Engineer: The target is a META domain-containing protein from Hydrogenophaga, possibly just one domain of it: MPLSDPIPPVRRLLLALGTCLTLAACATSQAVPPLAGSEWRLSHINDDAVLAHPPATLVFGADGRLSGHGTCNRFTASYRLDSDRLTIGPVAATRIGCPGPVGQQENRYLQALQGAAQVRQQDGGLLIRSDSPAAVLRFVPARP

The starting minibinder is: QSRNELYQLLDKNGEKLFMLVVRKLEKLPKEKREVEVRVEYQGRIHRFRARLFENGSAEIDYLGIEQ

The two are predicted to dock like this:
């Protein structure tokens, strides 16, 4: 019995074919929807539920401007987004009188927006982290 | 005009009107000042008073329609 026979090259070809077949699966990842064009309603400042009426809102325009109602006053500012880093420029807002808790909520909301540093879409909602003042703004979609 | 009518004008149909004011203010130098802004919209002249701040922010009061 010849024990010195060389290994036939056919085995190498079978291993190569088997390896090529294992590369056919391509995973597709779901993209997070773009922030531009999205519309949001404020639900919380930190752990505090906001007053539901009138709603405080946030709209990201595709033109690099955001806008909305701070609770009763209309506002707008420029924004820049680089990955999860959010920068909001100086705010222009109307100054109609807002009574007590509505005005206090508006001031807290707009001050936190001007201090925005990070944004994340999570579970169909939006979180904006502010550094100065330190705060977390939580939003739900403007429409369910 | 009553305050309620001015409020409704700014809140109901006022996004375009508000943005016309904002665009005019953005062309001004960034310094603390108070200015009157007049904007033509839908055939009427609307008057605003804006308080500008050194950081570029603005507070905008609606004064009503010019007669």
């Amino acid at each position: 019995m010849p024990l010195s026979d060389p290994i036939p090259p056919v085995r190498r070809l079978l291993l190569a074919l088997g390896t090529c077949l294992t590369l056919a699966a391509c995973a597709t990842s779901q993209a997070v929807p773009p922030l531009a064009g999205s519309e949001w309603r404020l639900s919380h400042i930190n752990d505090d539920a906001v007053l539901a009426h009138p709603p405080a809102t946030l709209v990201f325009g595709a033109d690099g401007r955001l806008s909305g109602h701070g609770t009763c006053n209309r506002f707008t500012a420029s924004y820049r987004l680089d990955s999860d880093r959010l920068t909001i420029g100086p705010v222009a807002a109307t100054r109609i009188g807002c009574p007590g808790p509505v005005g206090q909520q508006e001031n807290r909301y707009l001050q936190a927006l001007q201090g925005a540093a990070q944004v994340r879409q999570q579970d169909g909602g939006l979180l904006i982290r502010s550094d100065s003042p330190a705060a977390v703004l939580r939003f739900v979609p403007a429409r369910p | 005009q009553s305050r309620n009518e001015l409020y409704q004008l700014l809140d109901k149909n006022g996004e375009k009107l508000f943005m016309l004011v904002v665009r005019k203010l953005e062309k001004l130098p960034k310094e603390k000042r108070e200015v009157e802004v007049r904007v033509e919209y839908q055939g009427r002249i609307h008057r605003f008073r804006a308080r500008l701040f050194e950081n570029g922010s603005a507070e905008i009061d609606y004064l009503g329609i010019e007669q």

Analyst: All structures and binding outcomes here are computed predictions, not laboratory measurements.

Engineer: What happens with E15R, F18A, E26Q and N55R in the binder? F18 rests against target R74, F75, T76, A93 and T94, and E26 forms a salt bridge with target R65. E15 grazes the target's S67 and R74, and N55 its P90.

Analyst: This mutant is a far poorer predicted binder, with no reliable placement on the target. Losing the broad phenyl ring and the charge pair could both matter, but the changes can't be separated.

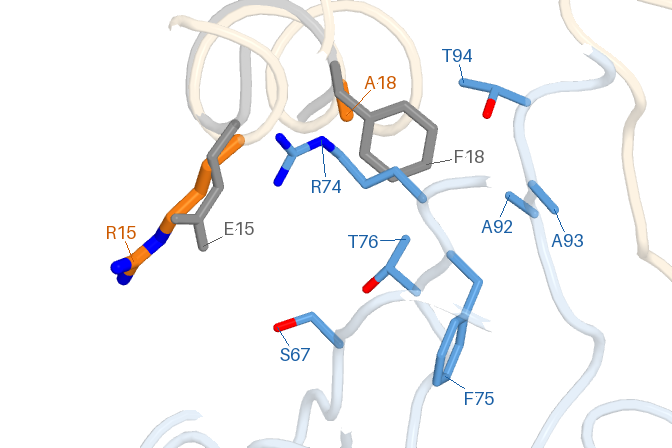
Binder changes F18A and E15R, overlaid on the parent's pose near target S67, R74, F75, T76 and A93, with old side chains gray, new ones orange and target residues blue. Each close-up shows one of several predicted models, with close polar atoms joined by dashes; some don't hold up in repeat predictions, and the text doesn't count them.

Engineer: And D11E with F18H? Loop residue D11 makes a backbone hydrogen bond to target R74, and F18 lies nearby in helix 2.

Analyst: The pair is expected to hurt badly, and no dependable complex emerges. Histidine may be too polar for the surface F18 covers, though D11E could contribute.

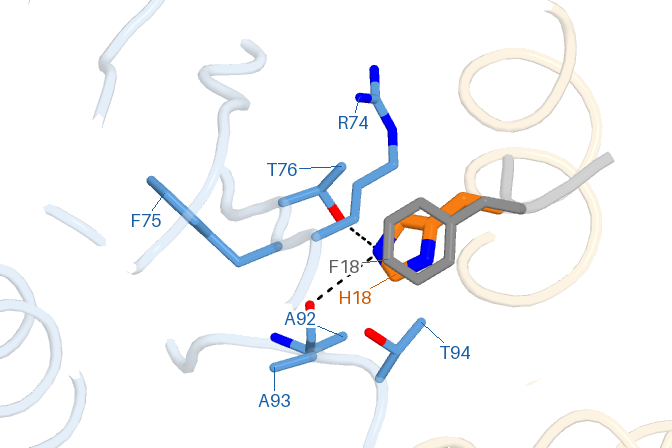
F18H beside target R74, F75, T76 and A92 to T94.

Engineer: What about Y7M, F18Y, E26W and G56V? Y7, in helix 1, leans on target I96 and G56 brushes target P90, while F18 and E26 have the contacts already described.

Analyst: Predicted binding is much poorer, and the pose is uncertain. Tyrosine's hydroxyl might not fit where F18 sits, but the mutant also gives up the R65 salt bridge and a flexible glycine.

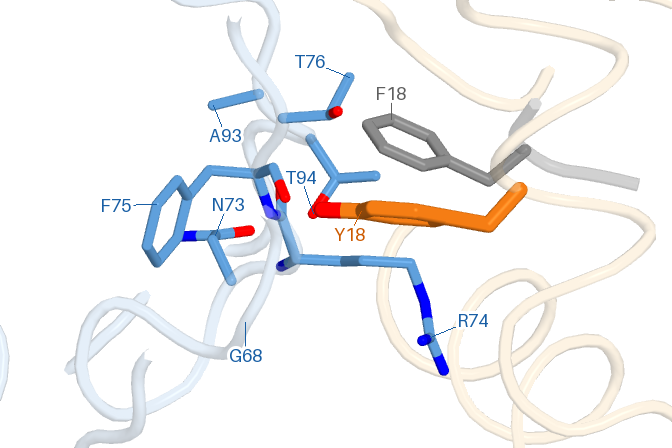
F18Y, overlaid on the parent's pose, near target G68, N73 to T76, A93 and T94.

Engineer: Take R44K, N55D, A58F and D61E. In strand 3, A58 pairs its backbone with target V91 and A93 and touches A92. N55 grazes the target's P90, D61 its R95, and R44 has no lasting contact.

Analyst: They are expected to hurt. F58 keeps alanine's contacts and binder V22 gains target A92, while E61 loses its faint touch on R95. These small shifts don't explain the decline.

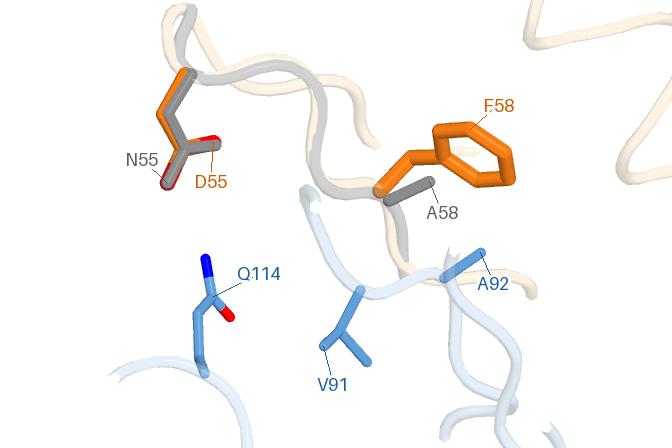
A58F and N55D with target V91, A92 and Q114.

Engineer: How about L20K with A58P? L20, in helix 2, makes no consistent target contact, whereas A58 bonds to the target's strand.

Analyst: That is a much poorer predicted binder. P58 keeps A92 and A93 but loses the hydrogen bond to V91, even as binder S57 gains bonds to target V91 and Q114. Proline has no backbone NH to donate, which probably spoils the strand pairing. L20K might also unsettle the fold.

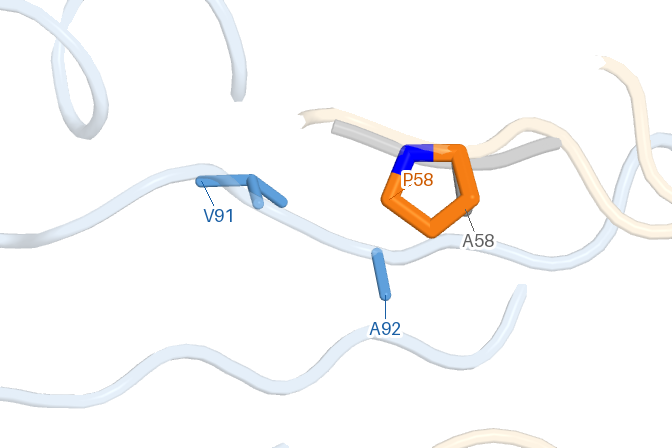
A58P next to target V91 and A92.

Engineer: Suppose we make Y7M and S57M. Y7 lies against target I96, and S57 just reaches target P90 and V91.

Analyst: The combination is expected to hurt. M7 still meets I96 and M57 settles against target Q114, so the contacts offer no clear cause.

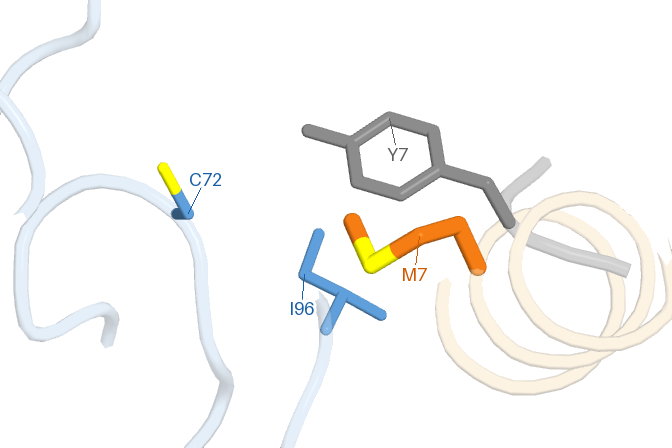
Y7M near target C72 and I96.

Engineer: What of Y7V, E15K, M19V and E26R? On the target, Y7 touches I96, E15 skims S67 and R74, M19 lies on R65 and T76, and E26 pairs with R65.

Analyst: This is a poorer predicted binder than the parent sequence. V7 keeps I96, K15 rests on R74 and binder S57 gains P90. However, the shorter V19 loses steady contact, and R26 puts a positive charge beside R65. Lost packing and repulsion are plausible causes.

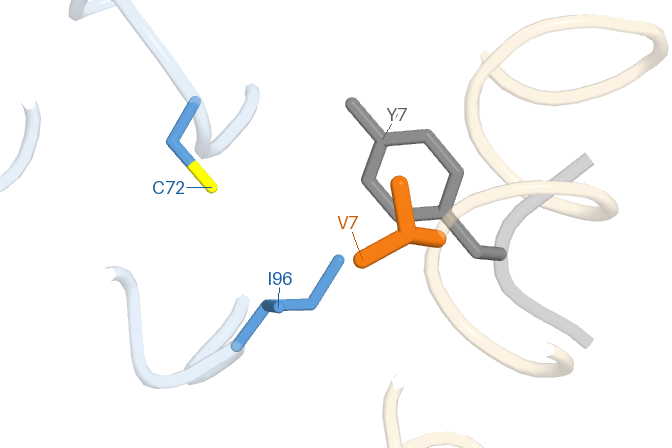
Y7V with target C72 and I96.

Engineer: And Y7W with E15M, replacing the tyrosine on target I96 and the glutamate at the edge of target S67 and R74?

Analyst: Together they are expected to hurt. M15 sits more fully on S67 and R74, but W7 hardly reaches I96. That loss may outweigh the gain, though neither change appears alone here.

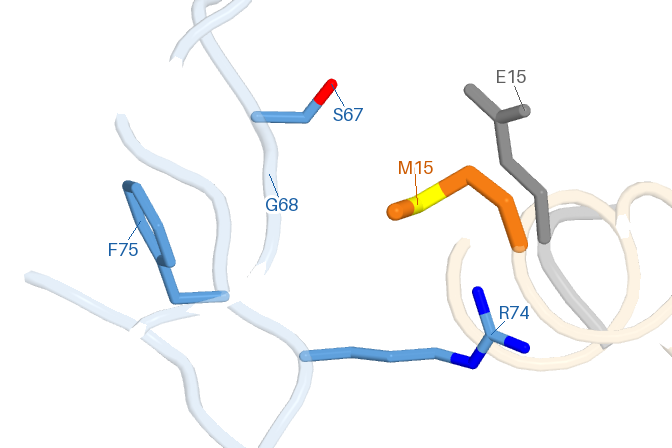
E15M beside target S67, G68, R74 and F75.

Engineer: What do E15A and D61S do? E15 only grazes target S67 and R74, and D61 target R95.

Analyst: Predicted binding is about the same, so the parent sequence stays. A15 still brushes R74, and S61 brushes R95. Neither acid seems essential in this design, despite the neighboring arginines.

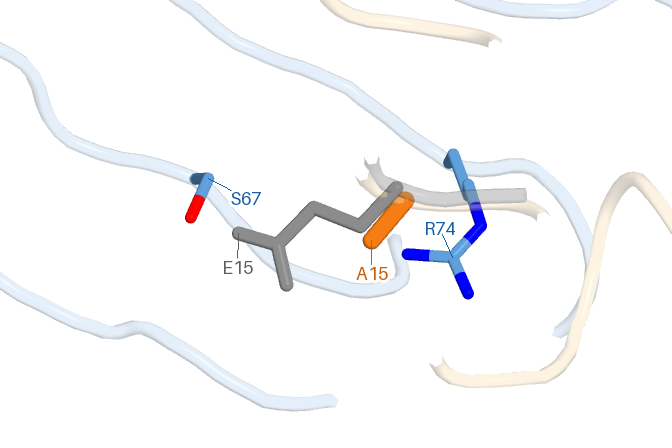
E15A near target S67 and R74.

Engineer: Consider E15R with A58D. E15 is at the margin of target R74, and A58 touches target A92 within the strand pairing.

Analyst: They are expected to hurt severely, and the binder has no trustworthy pose. Arginine could repel R74, and aspartate is poorly suited both to a strand and to burial against alanine. Either could be responsible.

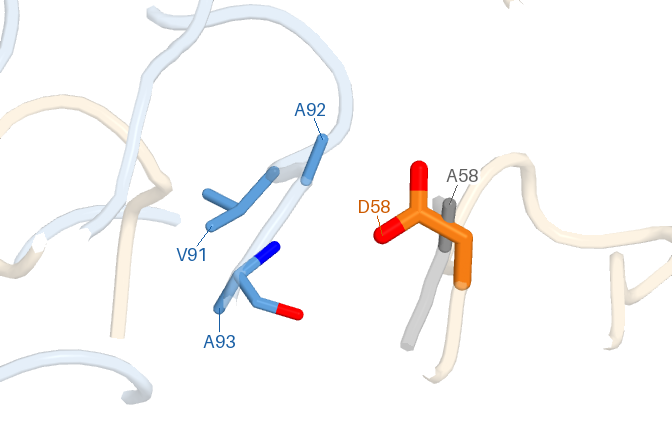
A58D, overlaid on the parent's pose, with target V91, A92 and A93.

Engineer: What about F18L alone? The ring spans target R74, F75, T76, A93 and T94.

Analyst: The mutant is a poorer predicted binder. L18 holds R74, F75 and T76 but no longer reaches A93 or T94, and binder V22 loses T76. Being hydrophobic is apparently not enough: phenylalanine's reach seems to let it bridge both target strands.

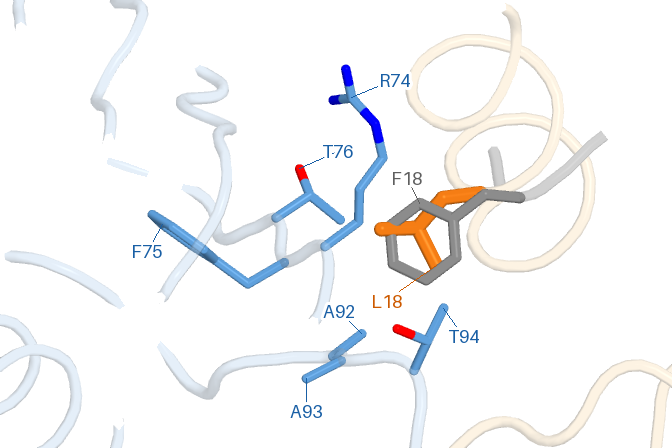
F18L among target R74, F75, T76 and A92 to T94.

Engineer: How do Y7T, L9N, L10N and A58M fare? Y7 rests on target I96, L9 has no stable contact, L10 skims target R74 and T94, and A58 pairs with the target's strand.

Analyst: They are expected to help, and this mutant becomes the parent sequence. N9 sits against target H69 and hydrogen-bonds to it, T7 touches T94 and I96, and binder L6 and Q8 gain backbone hydrogen bonds to R74, with L6 also meeting T94. N10 has no steady partner, and M58 keeps alanine's contacts. The gain may come from helix 1 engaging more closely, but no single change can be credited.

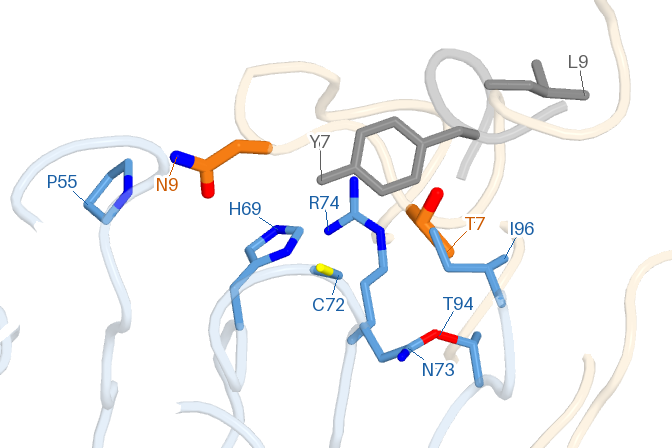
Y7T and L9N, with the binders overlaid, near target H69, C72, N73, R74, T94 and I96.

Engineer: From there, what about Q8F and D11S? Both old residues make backbone hydrogen bonds to target R74.

Analyst: The result is a better predicted binder, and both changes carry forward. The R74 bonds survive, F8 lies against target T94, and binder N9 adds bonds involving backbone atoms with target H69, C72 and R74. Binder L6 lets go of R74 and T94, and T7 of T94. The new ring contact and a better-seated N9 probably outweigh those losses.

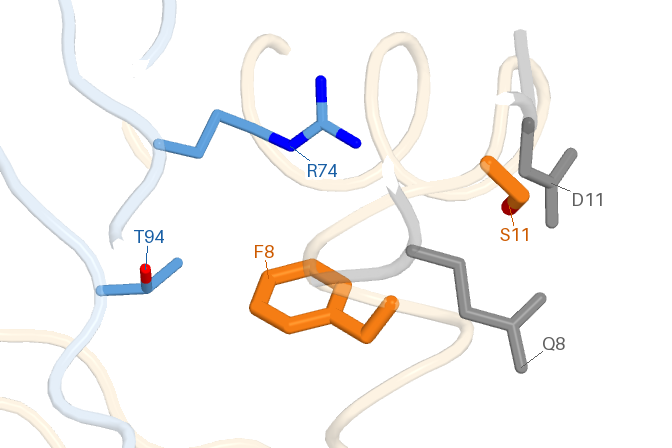
Q8F and D11S, with the binders overlaid, beside target R74 and T94.

Engineer: And V22D by itself? This helix 2 valine now nestles against target T76 and A92.

Analyst: It is expected to hurt greatly. D22 gains a salt bridge with target R65 and a hydrogen bond to T76, and binder E5 and I60 add packing. Yet D22 loses A92, as does binder F18, and F8 loses R74 and T94. Putting a charge in this nonpolar cluster likely costs more than the new bonds repay.

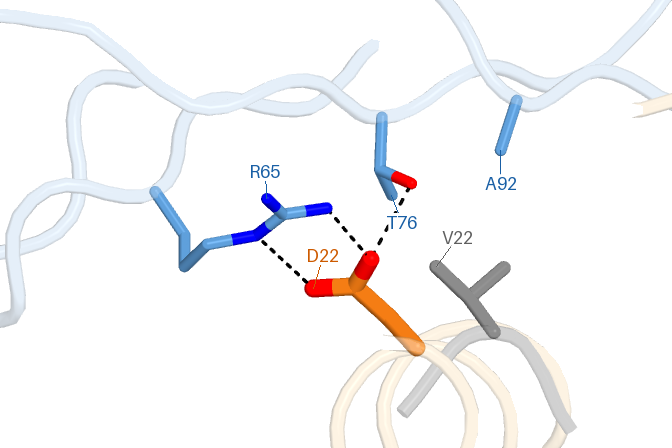
V22D with target R65, T76 and A92.

Engineer: What about E59V? E59, in strand 3, lies along target R95 and forms a salt bridge with it.

Analyst: It is expected to make little difference and isn't kept. V59 still lies on R95, and binder M19 picks up target R65. The salt bridge looks dispensable, perhaps because valine suits a strand and preserves the packing.

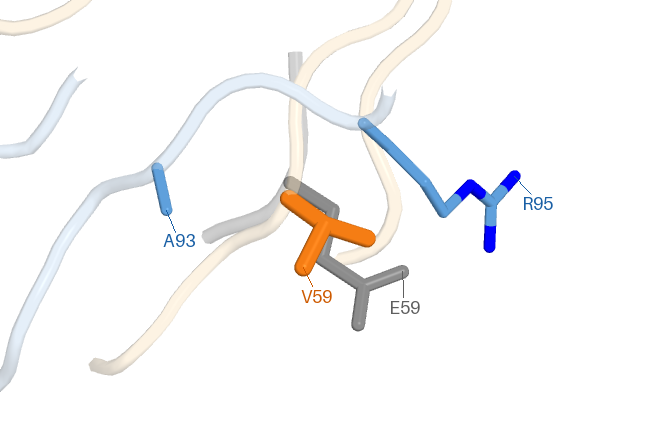
E59V beside target A93 and R95.

Engineer: How does T7W do? In the current parent sequence, T7 has no lasting target contact.

Analyst: It is expected to help, and it joins the parent sequence. W7 has no lasting contact either, so the contacts don't explain the gain. Tryptophan here belonged to a poorer predicted binder earlier, but that mutant included E15M and had different neighboring residues.

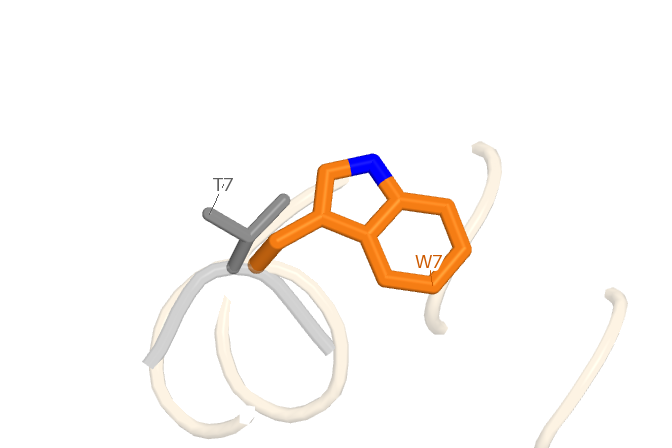
T7W, with no target residue near enough to draw.

Engineer: What about E15Y, F18Y, R51W and G56V? E15 now rests on target R74, and F18 covers target R74 to T76 and A92 to T94. R51, in strand 2, touches the like-charged target R95, and G56 brushes target P90.

Analyst: The mutant is a far poorer predicted binder, without a credible pose, so none of these is kept. F18Y and G56V also appeared together in an earlier mutant that lost its pose. That casts suspicion on both without singling out either.

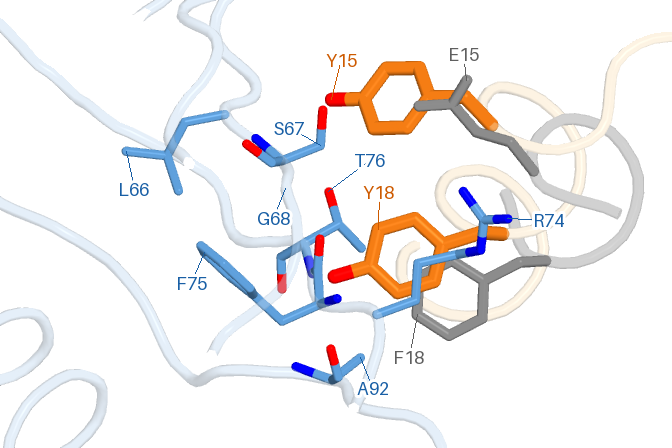
F18Y and E15Y, overlaid on the parent's pose, near target L66 to G68, R74 to T76 and A92.

Engineer: Which design is best overall?

Analyst: The one that took up T7W. Relative to the start it carries Y7W, Q8F, L9N, L10N, D11S and A58M. It is a far better predicted binder, with a confidently modelled interface: QSRNELWFNNSKNGEKLFMLVVRKLEKLPKEKREVEVRVEYQGRIHRFRARLFENGSMEIDYLGIEQ

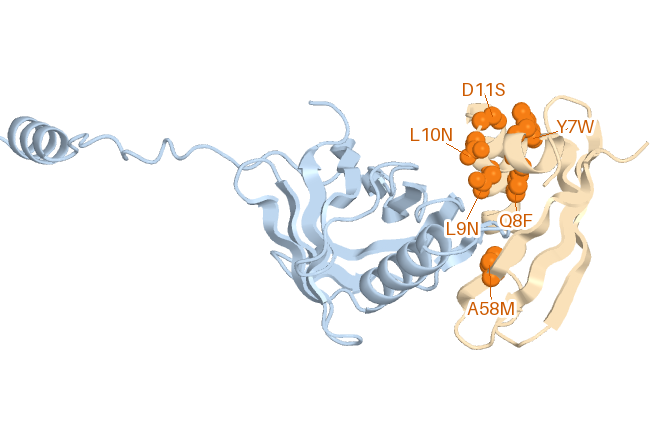
The whole final complex, with the target pale blue, the binder pale orange and side chains that differ from the start as orange spheres.

Engineer: So what does this target want from a binder?

Analyst: The predictions favor a nonpolar center on helix 2, with F18 spanning target R74 to T76 and A92 to T94, V22 against T76 and A92, and M19 on T76. Leucine at 18 and aspartate at 22 are each expected to hurt on their own. Beside that center, E26 pairs with target R65, and every mutant replacing it is a poorer predicted binder, though always with other changes.

They also favor a strand whose backbone, at binder 58 and 60, bonds to target V91, A93 and R95. Alanine or methionine fits at 58, while proline and aspartate look best avoided. Position 59 can meet R95 with either glutamate or valine.

Around the end of helix 1, the favored design places aromatic F8 on target T94, polar N9 and N10 by H69, and backbone bonds from 8, 9 and 11 to R74. W7 is favored for reasons the contacts don't reveal. Overall, the predictions favor preserving the nonpolar packing and strand pairing over adding a salt bridge at their expense.